A phenylalanine on a loop of our target, a cupin domain-containing protein from Betaproteobacteria, makes a good landmark: every helix of the starting minibinder leans on it. Here are the two partners.

The target: MKGLEISPSEMEQYVARFNDLSPSKKSFKVENTGIPGEAYEMIAAHSVYSIMAPEGNTRKAAKPGVIGVPGLEVAIAECPPGNGPALHNHQRTVETFMCLTGQYEIVWGNNGEHSVVLEPFDLCSVPPGVYRRFKNVSQVPNAKLLVLVQGKVEDTFGDVAFDPRIATEVESRWGPEVIKNFKNIGITFGESN

The starting binder, 63 residues long: VDESELDFEDEDFSDEEIEYAKRSVLVLLKYGNPAIMQAVANYRAEGKSVSDLLAALMRLQII

Predicted starting complex, target first:
């Protein structure tokens, strides 16, 4: 078998250079989403970089550094001390975390009652259906966490369900329309009990 | 959903970013993803376009 020939310039489409990626900004426009910025801030990590993702990954509709094959999404989360997303559930996909810098606490359970702390290069792979969150528990200002999501393309949109207590607060403050607006962009909320 | 219904321009995004998002929505529709189908239905029921949905999806990035 003769190997495929790829020039250096052709290879650039398969290379993601972290320093050329824009840091994720939680830039909302209420007029586009119908979601108040404060409501989004209740759920989101400070910054997420889309390193590689397949077509069909609209959980992050922004173009990744590399468009990859179906079944794997690669991201880097970058959080200041104490920051991380709210408690959430990947219903049908597997989410795997590897600490790159700083220290990351992986929290799990319906009430966030369990945790482990990852040192750099430690890994935690969370089964589908488990409520989880991560948090920078070090003093490193821009601690980095590698995030892998594995699953079928058909399972990548609408798969994430956030803690239902957040939905209760959002509905109380801004009404049920905001909950529907979250759902339209693939963000759902779990059930109380 | 026809591909032309996803056409839009936005000063904040390159043509490549828009095209990636359009293809991603079309892939989900091809697979019959219930959530994207429901989102399209919701937007149409409110008198919004599918391109309005695409613009909303492009404004948010979460894990």
């Amino acid at each position: 078998m003769k190997g495929l020939e790829i020039s250096p310039s052709e290879m650039e489409q398969y290379v993601a250079r972290f320093n050329d990626l824009s840091p994720s900004k939680k830039s909302f426009k209420v007029e586009n989403t119908g979601i108040p910025g404060e409501a989004y801030e209740m759920i989101a990590a400070h910054s997420v970089y889309s390193i590689m993702a397949p077509e069909g990954n609209t959980r992050k509709a922004a173009k990744p550094g590399v468009i990859g094959v179906p079944g794997l999404e690669v991201a880097i989360a970058e959080c200041p001390p104490g920051n991380g997303p709210a408690l959430h559930n990947h219903q049908r996909t597997v989410e795997t975390f590897m600490c790159l810098t700083g220290q990351y606490e992986i929290v799990w359970g319906n009430n966030g009652e369990h945790s482990v702390v990852l040192e750099p290069f430690d890994l935690c792979s969370v089964p589908p259906g488990v409520y989880r969150r991560f948090k920078n528990v070090s003093q490193v200002p821009n601690a980095k966490l590698l995030v892998l999501v594995q699953g079928k393309v058909e399972d990548t949109f609408g798969d994430v369900a956030f803690d239902p207590r957040i939905a209760t607060e959002v509905e109380s403050r801004w009404g049920p329309e905001v909950i529907k607006n979250f759902k339209n962009i693939g963000i759902t909320f779990g059930e109380s009990n | 959903v026809d591909e032309s219904e996803l056409d839009f321009e936005d000063e904040d995004f390159s043509d490549e970013e828009i095209e990636y998002a359009k293809r991603s929505v079309l892939v989900l529709l091809k697979y019959g993803n219930p959530a994207i189908m429901q989102a399209v239905a919701n937007y149409r029921a409110e008198g919004k376009s599918v391109s309005d949905l695409l613009a909303a999806l492009m404004r948010l990035q979460i894990i």

That phenylalanine is F157. The binder's first helix also runs along the target loop from P54 to I67, its second passes target N184, and its tail reaches target strand residues V48, F134 and V147. Every structure and binding effect here is a computational prediction, not a measurement. A script chooses the edits, and we compare each mutant with the reference, the best design so far.

## Mutant 1

We begin with Y20M, V27K and N33W, and predicted binding goes sharply downward. In the reference, binder Y20 spreads across the target's P54 loop, V27 touches target E55 and G56, and N33 hydrogen-bonds to the target backbone at E154 and F157. The mutant cannot be placed reliably, so we cannot tell which edit does the damage.

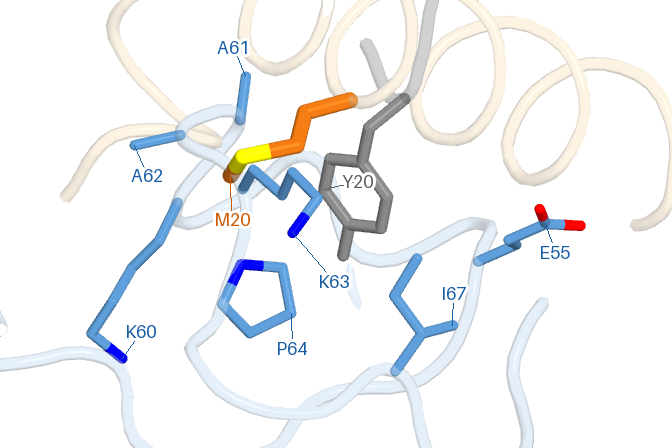
Y20M laid onto the reference pose, with the old side chain gray, the new one orange, and target residues including E55, K63 and P64 blue. These views use one predicted model apiece and draw its polar contacts as dashes; the text counts only contacts that most of the models share.

## Mutant 2

As for D12E, Y20S and I63M, the binder is predicted to bind worse. Its E12 keeps the salt bridge to target K29, and M63 still reaches target V48, F134 and V147. Serine 20, however, retains only target K63, so losing the broad tyrosine ring is the likeliest cause.

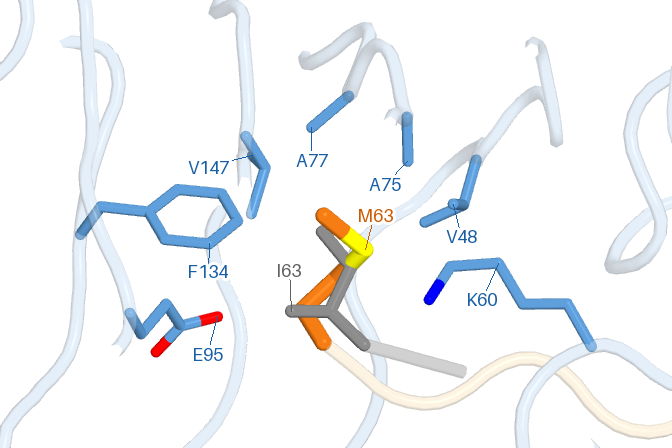
I63M among target V48, F134 and V147.

## Mutant 3

E16D, S24R, I36L and M58R, compared with the reference, produce much looser predicted binding. No dependable arrangement emerges. Binder S24 normally hydrogen-bonds to the backbone of target G56, where a long arginine may not fit, though the edits also affect positions touching target K63 and F157.

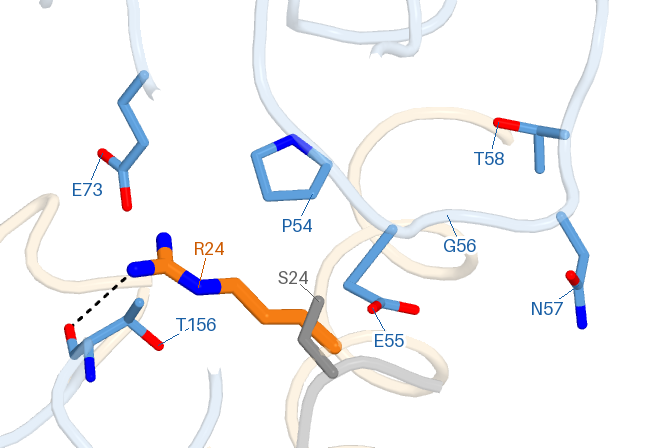
S24R beside target E55, G56 and N57.

## Mutant 4

Take V27L, R59K, L60P and I63F: predicted binding moves in neither direction. The binder's L27 adds target V153, K59 leaves the like-charged target K29, and P60 stays against target F28 and Y40. Its F63 trades the V48 pocket for target H90, V160 and F162. The tail seems able to rearrange, perhaps balancing gains against losses. We keep the reference.

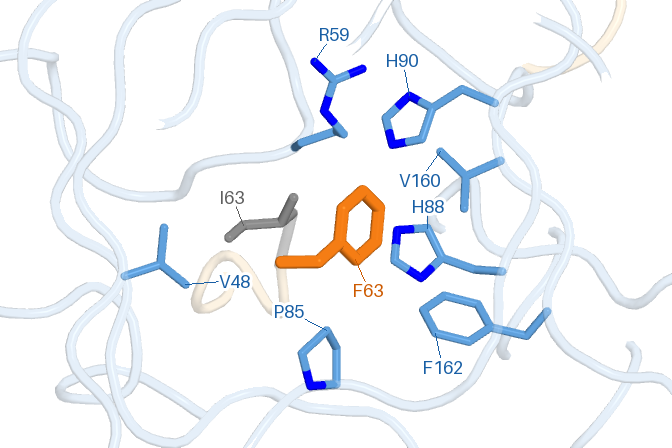
I63F with target H90, V160 and F162.

## Mutant 5

With Y20P, A56S and I62W, the binder ends up binding worse in the prediction. Proline 20 holds only target K63 and may distort its helix. Tryptophan 62 leaves target F162 and I187 for target R59. Either loss could outweigh the new hydrogen bond from binder S56 to the backbone of target N32.

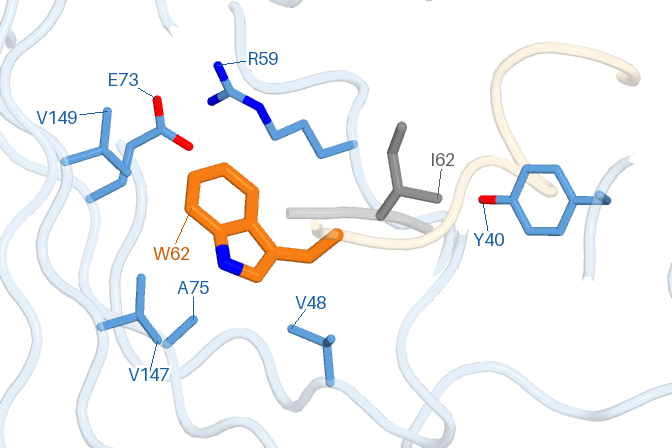
I62W near target Y40, V48 and R59.

## Mutant 6

E17R, D52L, L57F and I62E produce looser modelled binding than the reference. Binder F57 keeps target F157, while R17 and L52 merely graze the target. Glutamate 62 gives up target F162 and I187, suggesting that a charge is a poor match for this oily patch.

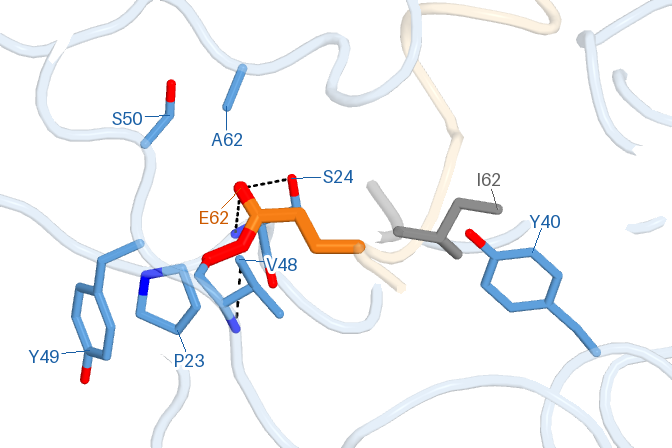
I62E near target P23, S24 and Y40.

## Mutant 7

For Y20P, R23Q, L57E and I62S, the predicted direction is steeply downward. These edits remove the tyrosine ring, the arginine paired with target E55, and the hydrophobic side chains facing target I185 and F162. The losses plausibly add up, but there is no trustworthy structure to inspect.

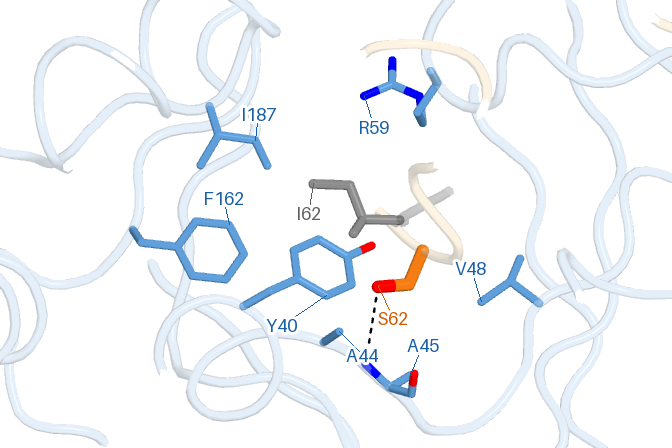
I62S with target Y40, F162 and I187.

## Mutant 8

As for D12S, S24A and N42L, we expect the binder to bind far worse. Its salt bridge to target K29 becomes a hydrogen bond, and its hydrogen bonds to target G56 and N184 become simple packing. The first helix also sheds some contact with target E55 and G56. Those polar links may matter, although such modest shifts do not fully explain the drop.

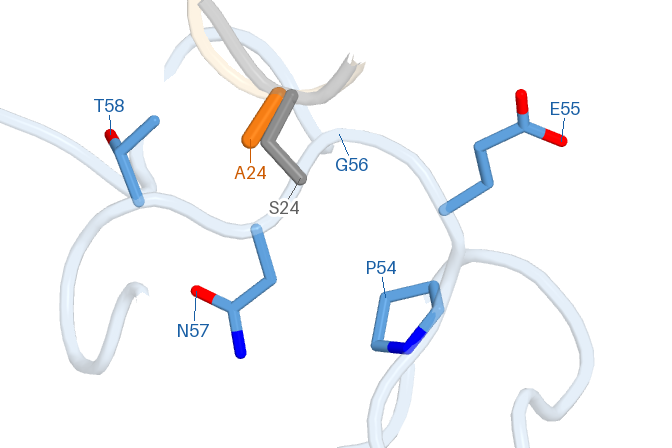
S24A beside target G56 and T58.

## Mutant 9

E46F, L53N and I63L, set against the reference, give much weaker computed binding. Phenylalanine cannot supply the salt bridge from binder E46 to target K180, and asparagine 53 might destabilize the third helix. With the mutant's placement uncertain, we cannot judge leucine 63 separately.

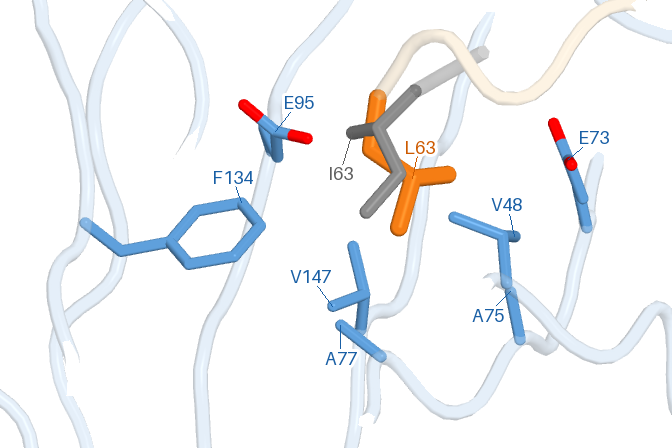
I63L among target V48, F134 and V147.

## Mutant 10

Now A39S, R59Y and Q61D: predicted binding goes upward. Binder S39 adds a hydrogen bond to the backbone of target N184. Tyrosine 59 removes a positive charge beside target K29, lies against target F28 and hydrogen-bonds to target N32. Aspartate 61 adds a hydrogen bond to target Y40 and pairs backbones with target R59. Any of these could help, and all three edits enter the new reference.

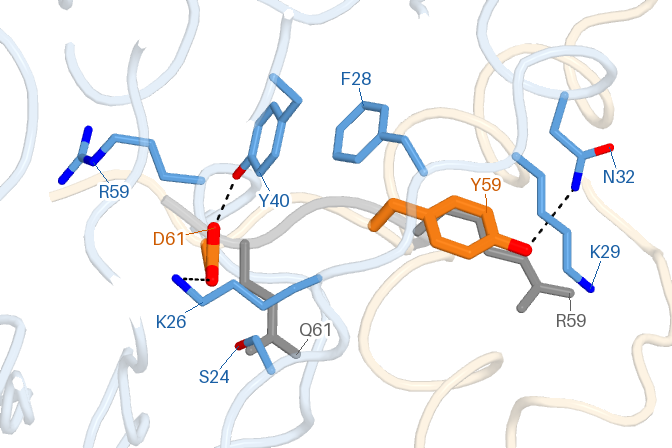
Q61D and R59Y with target F28, K29, N32 and Y40.

## Mutant 11

With D12E, Y20N, L28K and I63V, the binder comes out with weaker predicted binding. Asparagine 20 keeps only target K63, and the shorter valine 63 loses target K60, H90 and V147. Binder E12 preserves its salt bridge, and K28 still touches target F157, so suspicion falls mainly on positions 20 and 63.

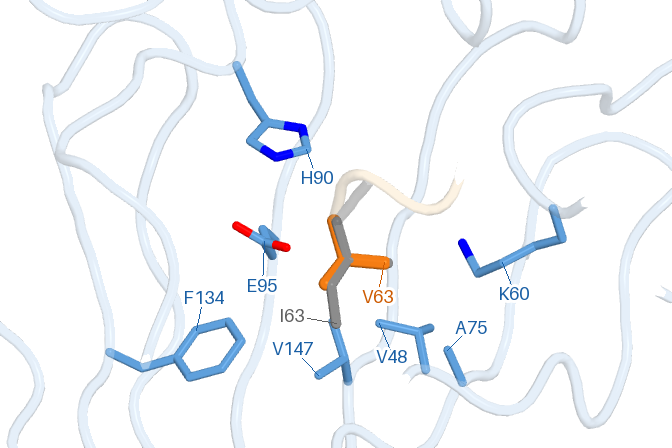
I63V among target V48, H90, F134 and V147.

## Mutant 12

A35Q, N42I and L57E produce far looser predicted binding than the reference. Binder Q35 stays on target F157, but I42 loses the hydrogen bond to target N184. Where leucine 57 rests on target F157 and I185, glutamate scarcely reaches the ring. Putting a charge in that hydrophobic setting is probably costly.

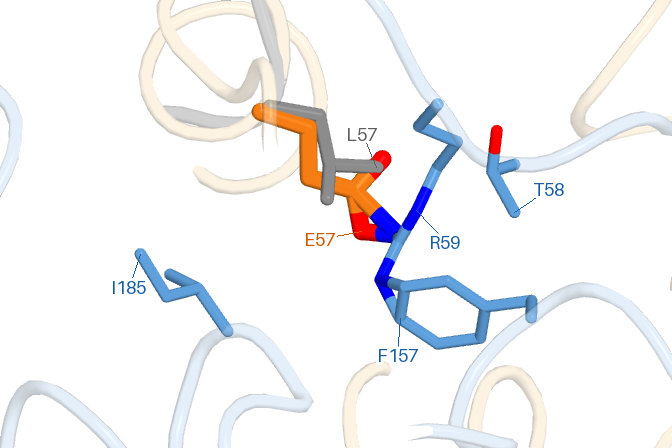
L57E near target F157 and I185.

## Mutant 13

For L60V, D61S and I62F, predicted binding holds about level. Binder V60 keeps target I185, F62 keeps target V160 and I187, and both preserve their backbone pairing. Serine 61 hydrogen-bonds to target S24 while its backbone still holds target Y40. Conserved backbone links and hydrophobic character may explain the tolerance. The reference stays.

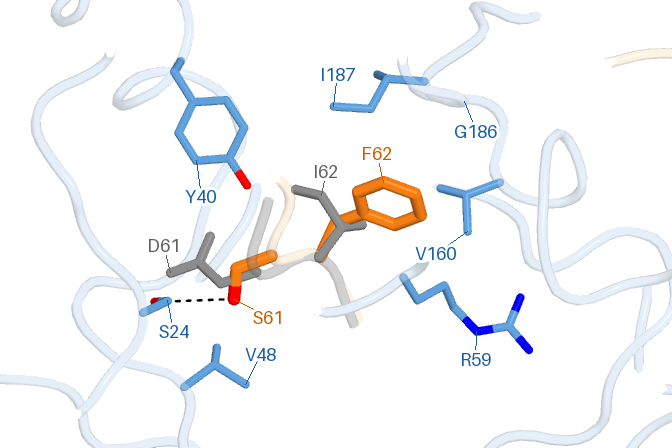
I62F and D61S with target S24, Y40, V160 and I187.

## Mutant 14

As for F8A, D10N, A55I and M58G, the binder is predicted to bind better. Isoleucine 55 reaches target N32, where alanine makes no lasting contact, and binder E46 gains a hydrogen bond to target N184. Positions 8, 10 and 58 have little or no target contact before or after, so any contribution is probably indirect. We carry all four edits forward without crediting one alone.

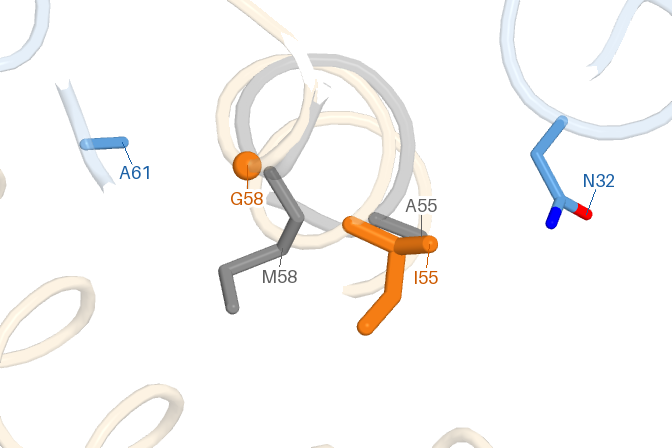
M58G and A55I with target N32 and A61.

## Mutant 15

N33D, E46D, L60F and I63K, relative to the reference, give looser computed binding. Aspartate 33 loses the hydrogen bonds to the target backbone at E154 and F157, perhaps because it lacks asparagine's donor group. Aspartate 46 loses target K180 and sits near the like-charged target E177. Broader packing by binder F60 and a salt bridge from binder K63 to target E73 apparently do not compensate.

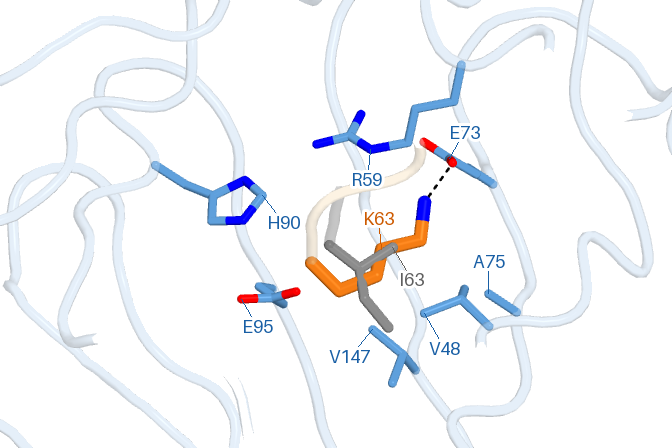
I63K near target V48, R59 and E73.

## Mutant 16

Take E46D, L53R, I55T and D61H: predicted binding heads sharply downward. Binder D46 keeps target K180 but again approaches target E177, and R53 brings a charge against target F157. Threonine 55 largely lets go of target N32. Histidine 61 loses the side-chain hydrogen bond to target Y40 and the backbone pairing with target R59. Mutant 13 tolerates those last losses, so they are unlikely to be the whole story.

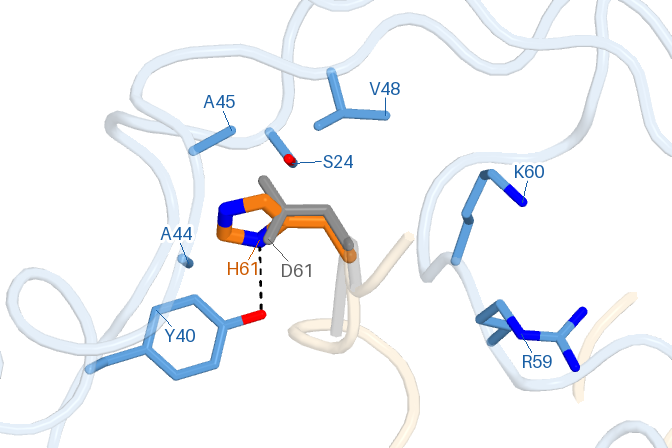
D61H among target S24, Y40, A44 and V48.

## What this target wants

The best design is mutant 14, carrying F8A, D10N, A39S, A55I, M58G, R59Y and Q61D. It is predicted to bind far better than the start, with a confidently modelled interface.

Its sequence: VDESELDAENEDFSDEEIEYAKRSVLVLLKYGNPAIMQSVANYRAEGKSVSDLLIALGYLDII

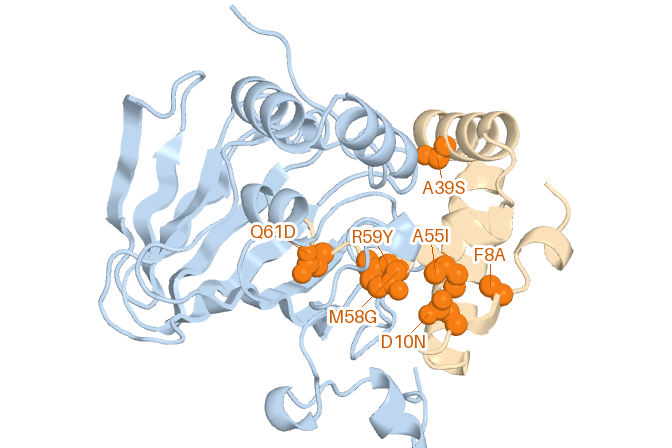
The final complex, with the target pale blue, the binder pale orange, and side chains that differ from the start as orange spheres.

Because the edits always come in groups, our lessons about single positions are inferences. The predictions favor tyrosine at binder position 20, covering the target's P54 loop, and a small hydrogen-bonding serine at 24. Around target F157, they favor hydrophobic binder residues L28, I36 and L57, with N33 holding the target backbone. Facing target N184 and K180, they favor polar S39 and N42, and the reach of glutamate at 46.

Near target K29 and N32, the preferred binder has isoleucine at 55 and an uncharged aromatic at 59. Its tail is more adaptable, suiting a small polar residue at 61 and hydrophobic ones at 60, 62 and 63.

The predictions argue against replacing the ring at binder position 20, crowding 24, giving up hydrogen bonds at 33 and 42, shortening 46, or putting a charge at 57 or 62.